# Mutating an antibody Fv against flagellar protein FliT

The target is flagellar protein FliT from Eubacteriales, or possibly one domain of it. Its site lies on helices that mix charged side chains with nonpolar patches.

Target sequence: MVSCDGILELLKEAASKRIEQILLAEWREKKDFYQREGQRRDELLGRLNDVEKQLFEEYMETILEGNNEKELAIYQNGFLDGIYAAKTIQNMKKN

Starting Fv: VH: QVQLVQSGAEVKKPGASVKVSCKAFGYTFTNYFMHWVRQAPGQGLEWVGWINPRYGVTRYAQKFQGRVTMTRDTSISTAYMELSRLRSDDTAVYYCARDSRYFSLYWDSWGQGTMVTVSS VL: DIQMTQSPSSVSASVGDRVTIACQASQYDGYSYNWYQQRPGKAPQLLIYAASHLKSGVPSRFSGSGSGTDFTLTINSLQPEDFATYYCQQFDPEPITFGGGTKLEIK

Numbering is sequential along each chain. Initially, the heavy chain reaches target Glu20, Glu61, Leu64 and Asn68, the light chain meets target Arg28, Lys31, Gln39 and Asp42, and both touch target Trp27. All structures and binding outcomes here are computational estimates, with nothing measured. Each round mutates the incumbent, the best design so far.

## Round 1: heavy-chain Asn31Met and Arg101Lys, light-chain Asp92Tyr

The variant ranks worse than the start. Originally, heavy-chain Asn31 touches target Leu64, heavy-chain Arg101 lies against target Trp27, and light-chain Asp92 pairs with target Arg28. Tyrosine cannot keep that salt bridge, but the variant is not reliably placed, so the cause is uncertain.

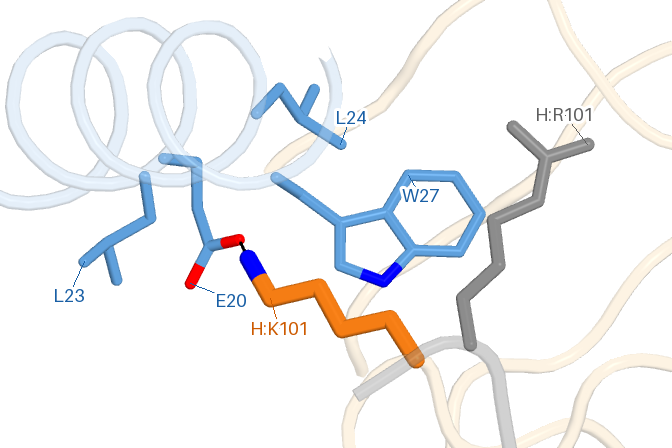
Heavy-chain Arg101Lys, old side chain gray and new orange, with target Glu20, Leu23, Leu24 and Trp27 in blue. The close-ups each come from a single predicted structure, whose polar contacts are dashed; only those that persist from model to model count as bonds in the text.

## Round 2: light-chain Asp29Ile and His53Arg

Predicted affinity falls. In the incumbent, the light-chain Asp29 backbone hydrogen-bonds to target Lys31, and light-chain His53 to target Gln39. The new model is too uncertain to show what replaces these bonds.

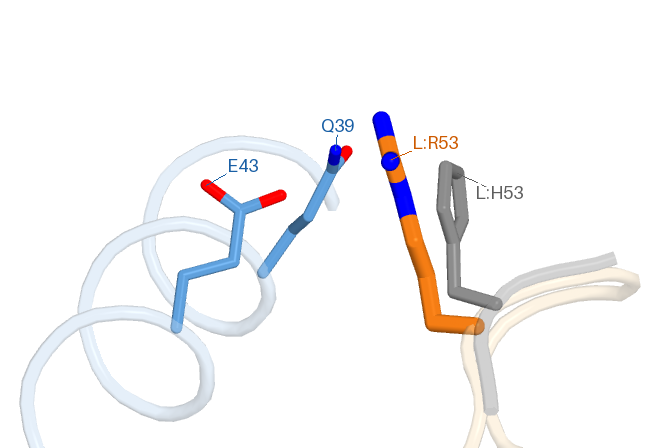
Light-chain His53Arg, overlaid on the earlier pose, with target Gln39 and Glu43.

## Round 3: heavy-chain Val57Ala and Tyr102Lys

The ranking is essentially unchanged, and the incumbent stays. Heavy-chain Lys102 replaces glancing contacts with a hydrogen bond to target Asn68 and a salt bridge to target Glu71. Lost packing may offset this: heavy-chain Ala57 misses target Lys17, and heavy-chain Phe103 leaves target Met60 and Leu64.

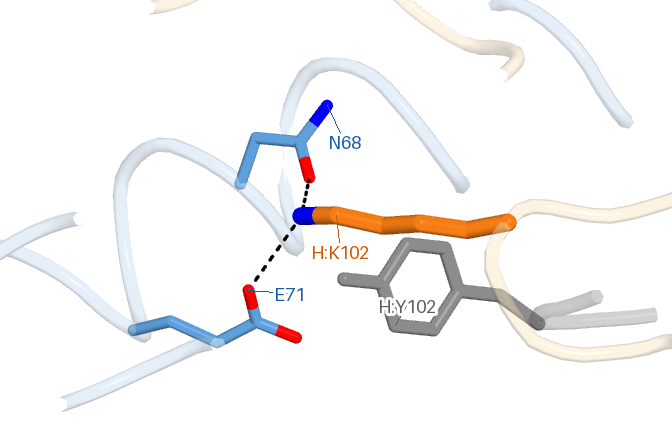
Heavy-chain Tyr102Lys with target Asn68 and Glu71, the old binder overlaid on the new pose.

## Round 4: heavy-chain Thr28Ile and Arg54Tyr

Predicted affinity rises sharply, and both mutations carry forward. Heavy-chain Ile28 loses threonine's side-chain hydrogen bond to target Glu61 but keeps the backbone one, and packs against target Glu61 and Glu65, plausibly along their nonpolar stems. Heavy-chain Tyr54 rests on target Asn68 as arginine did, while heavy-chain Asn31 gains hydrogen bonds nearby. Neither mutation can be credited alone.

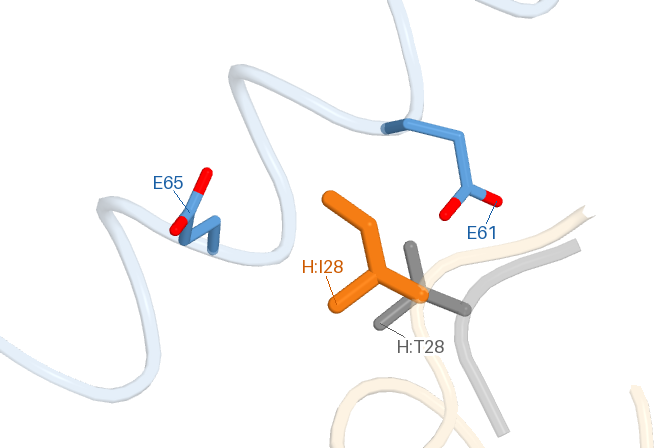
Heavy-chain Thr28Ile with target Glu61 and Glu65.

## Round 5: heavy-chain Ile28Thr and Tyr54Arg, light-chain Ser32Gly

This combination ranks far worse. With the reversions, packing on target Glu65 fades and heavy-chain Asn31 loses hydrogen bonds, consistent with undoing the previous gain. Light-chain Gly32 also drops a backbone bond to target Gln35, which may contribute.

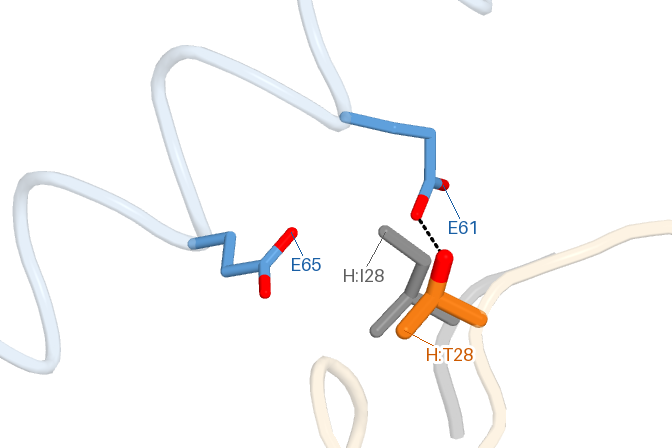
Heavy-chain Ile28Thr with target Glu61 and Glu65.

## Round 6: heavy-chain Phe33Tyr and Phe103Tyr, light-chain Gly30Asp

The variant ranks better and becomes the incumbent. Heavy-chain Tyr33 turns packing against target Glu20 into a hydrogen bond, as suits a hydroxyl beside a carboxylate. Heavy-chain Tyr103 retains phenylalanine's contacts with target Arg41, Met60 and Leu64. Light-chain Asp30 has no stable partner, but neighbouring light-chain Asp29 gains a salt bridge to target Lys31. Either new polar contact could help.

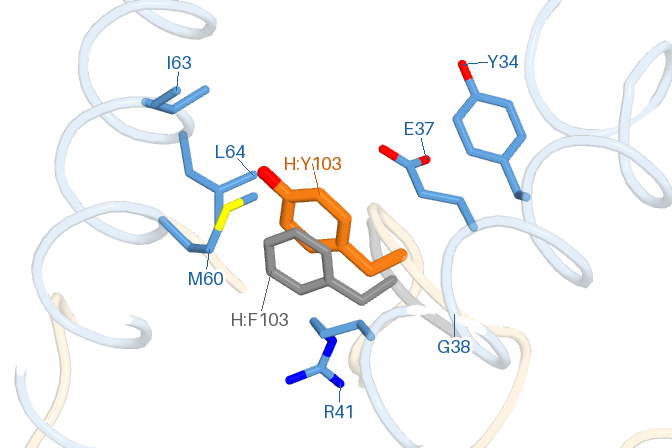
Heavy-chain Phe103Tyr with target Gly38, Arg41, Met60 and Leu64.

## Round 7: heavy-chain Tyr32Phe, light-chain Glu94Ser

Predicted affinity falls with this pair. Lacking the hydroxyl, heavy-chain Phe32 keeps target Leu64 but loses the hydrogen bond to target Glu61. Short, neutral light-chain Ser94 forfeits the salt bridge to target Arg28. Either loss could be responsible.

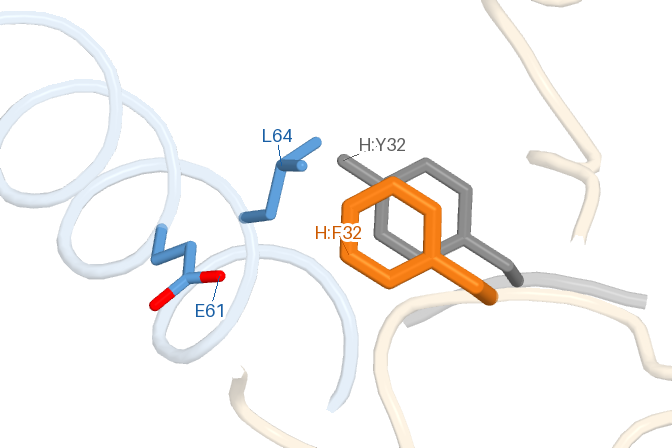
Heavy-chain Tyr32Phe with target Glu61 and Leu64.

## Round 8: heavy-chain Tyr32Arg and Tyr54Arg, light-chain Glu94Arg

The result ranks worse. Heavy-chain Arg32 and Arg54 form salt bridges to target Glu61 and Glu69, respectively. These apparently cannot compensate for removing the aromatic rings and reversing the light-chain charge that complemented target Arg28.

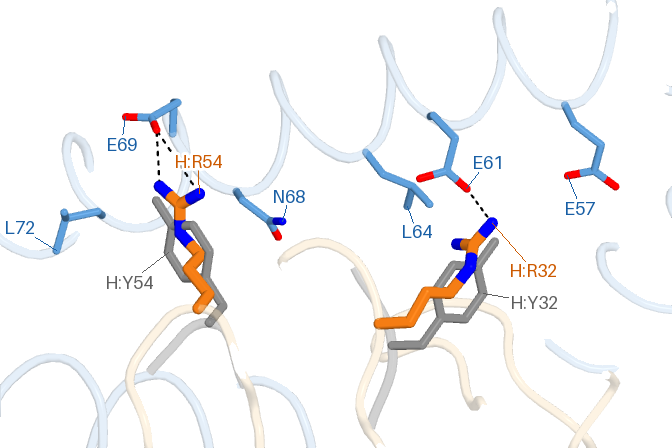
Heavy-chain Tyr32Arg and Tyr54Arg with target Glu61, Leu64, Asn68 and Glu69.

## Round 9: heavy-chain Asn31Leu and Tyr32Arg, light-chain Lys55Tyr

Modelled affinity falls. Heavy-chain Leu31 offers only packing where asparagine hydrogen-bonded to target Glu61, Glu65 and Asn68. Heavy-chain Arg32 loses target Glu61, and light-chain Tyr55 gives up the salt bridge to target Asp42. Lost polar pairing is a likely cause.

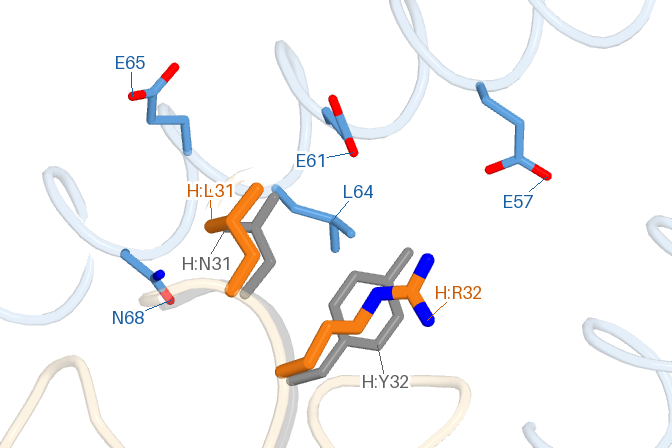
Heavy-chain Asn31Leu and Tyr32Arg with target Glu57, Glu61, Leu64 and Glu65.

## Round 10: heavy-chain Leu105Asn and Tyr106Gln

Predicted affinity rises, giving a new incumbent. Heavy-chain Asn105 keeps leucine's packing on target Trp27 and adds a hydrogen bond to it. Heavy-chain Gln106, like tyrosine, only grazes target Asp42. Smaller polar residues may let the loop settle, since heavy-chain Tyr102 now rests against target Tyr34 and heavy-chain Ser104 bonds to the target Gln35 backbone.

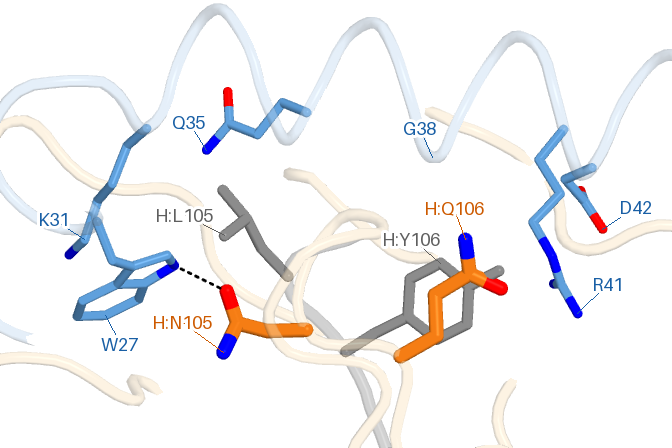
Heavy-chain Leu105Asn and Tyr106Gln with target Trp27, Gln35, Gly38 and Asp42.

## Round 11: heavy-chain Tyr32Asn and Tyr55Phe

This pair ranks worse. Heavy-chain Asn32 scarcely reaches target Glu61, tyrosine's hydrogen-bond partner. Heavy-chain Phe55 still covers target Ser16 and Ile19 but cannot bond to target Glu71. Both reach and hydroxyl groups may matter.

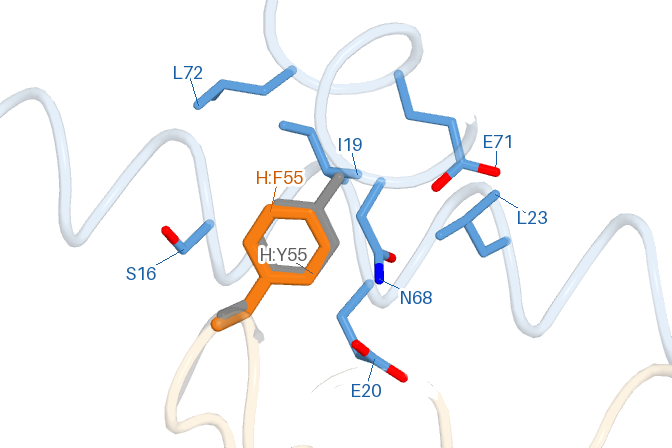
Heavy-chain Tyr55Phe with target Ser16, Ile19 and Glu71.

## Round 12: heavy-chain Tyr103Phe and Ser104Thr

Here predicted affinity falls. Heavy-chain residue 103 moves from target Arg41, Met60 and Leu64 to target Leu24 and Trp27. Heavy-chain Thr104 loses serine's bonds to the target backbone at Tyr34 and Gln35. Phenylalanine occupied the original patch earlier, so threonine's branching may be what disturbs the loop, though it is not tested alone.

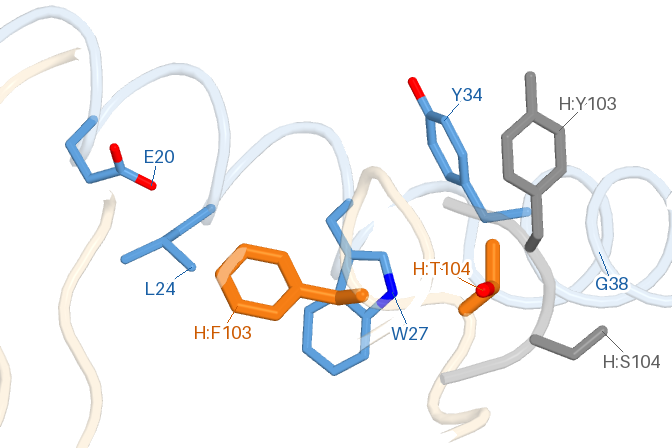
Heavy-chain Tyr103Phe and Ser104Thr with target Leu24, Trp27, Tyr34 and Gly38, the old binder overlaid on the new pose.

## Round 13: heavy-chain Asn31Ala and Tyr54Leu, light-chain His53Gln

The variant ranks far worse. The replacements still touch target Leu64, Asn68 and Gln39, respectively, but the old residues' hydrogen bonds to target Glu61, Glu65 and Gln39 disappear. Packing alone seems insufficient.

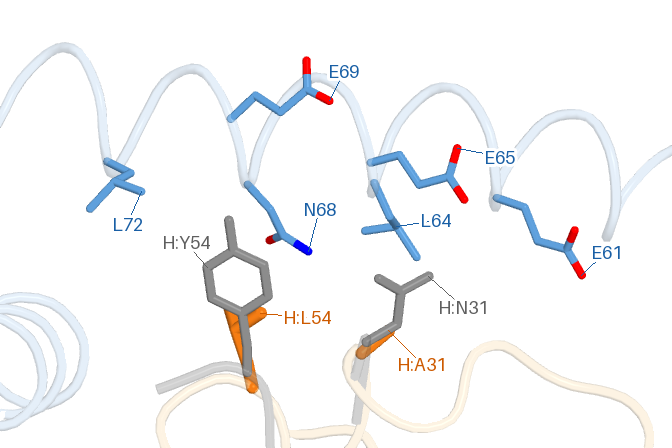
Heavy-chain Asn31Ala and Tyr54Leu with target Glu61, Leu64, Glu65 and Asn68.

## Round 14: heavy-chain Asn105Phe and Gln106Trp

With these aromatics, predicted affinity falls. Heavy-chain Phe105 touches target Trp27 without asparagine's hydrogen bond. Heavy-chain Trp106 gains packing and a bond to target Gln35, yet heavy-chain Arg101 shifts from target Trp27 toward target Glu71. The bulk may rearrange the loop unfavorably.

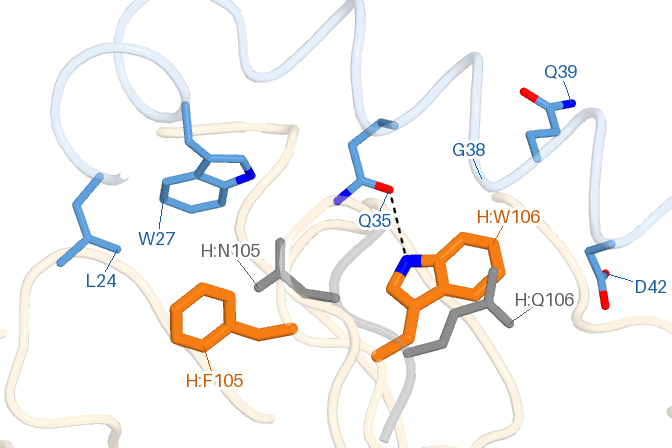
Heavy-chain Asn105Phe and Gln106Trp with target Trp27, Gln35, Gly38 and Asp42.

## Round 15: heavy-chain Asn31Arg, light-chain Tyr31Asp

The design ranks worse than the incumbent. Heavy-chain Arg31 trades bonds to target Glu61 and Glu65 for one to the target Leu64 backbone. Light-chain Asp31 loses tyrosine's contacts with target Arg28 and Lys31 despite its complementary charge, suggesting that fit outweighs charge here.

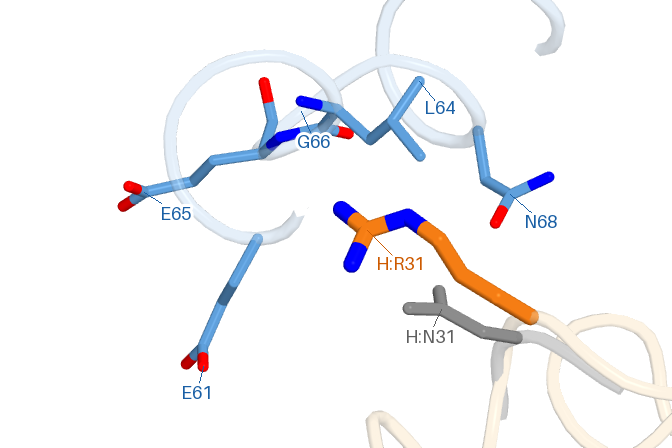
Heavy-chain Asn31Arg with target Glu61, Leu64 and Glu65.

## Round 16: heavy-chain Tyr54Val, light-chain Tyr31Trp

Predicted affinity falls steeply. Light-chain Trp31 packs more widely but loses the bond to the target Arg28 backbone. Heavy-chain Val54 still touches target Asn68, while heavy-chain Thr30 loses its backbone bond there, as in the Tyr54Leu variant. The tyrosine ring may support that arrangement, although other mutations accompany both changes.

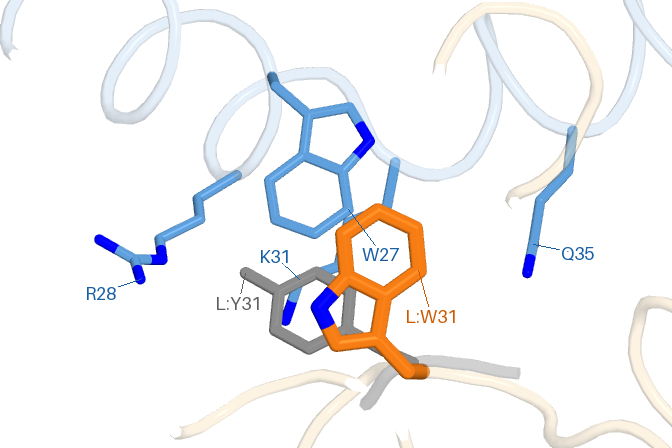
Light-chain Tyr31Trp with target Trp27, Arg28, Lys31 and Gln35.

## The resulting design

The round 10 incumbent is best overall and ranks far better than the start, with a confidently predicted interface. It carries heavy-chain Thr28Ile, Phe33Tyr, Arg54Tyr, Phe103Tyr, Leu105Asn and Tyr106Gln, plus light-chain Gly30Asp.

Final Fv: VH: QVQLVQSGAEVKKPGASVKVSCKAFGYIFTNYYMHWVRQAPGQGLEWVGWINPYYGVTRYAQKFQGRVTMTRDTSISTAYMELSRLRSDDTAVYYCARDSRYYSNQWDSWGQGTMVTVSS VL: DIQMTQSPSSVSASVGDRVTIACQASQYDDYSYNWYQQRPGKAPQLLIYAASHLKSGVPSRFSGSGSGTDFTLTINSLQPEDFATYYCQQFDPEPITFGGGTKLEIK

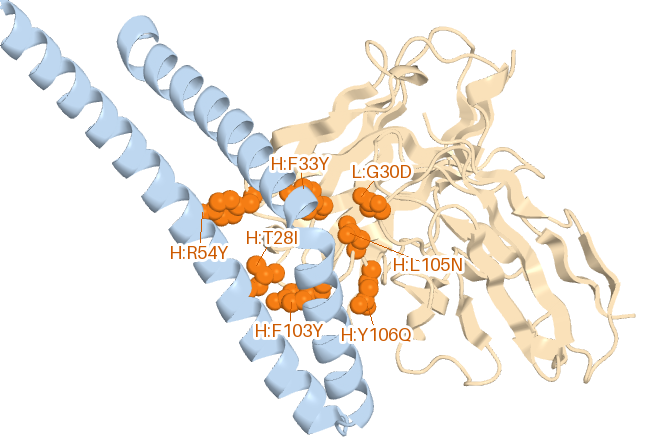
The final complex, target pale blue and binder pale orange, with mutated side chains as orange spheres.

## What FliT wants from a binder

Because mutations come in groups, single-position preferences are inferred. Along target Glu61 to Asn68, the predictions favor heavy-chain Ile28 and Tyr54 for packing, with the Asn31 amide and Tyr32 hydroxyl for hydrogen bonds. Heavy-chain Tyr33 and Tyr55 supply hydroxyls to target Glu20 and Glu71. In the third heavy-chain loop, they favor an aromatic at 103 against target Met60 and Leu64, and modest polar residues at 104 to 106.

On the light chain, they favor acids at 92 and 94 facing target Arg28, tyrosine at 31, histidine at 53 for target Gln39, and lysine at 55 for target Asp42. They disfavor trading the heavy-chain Asn31 hydrogen bonds for packing, enlarging heavy-chain residues 104 to 106, and adding arginine merely because the nearby surface is acidic.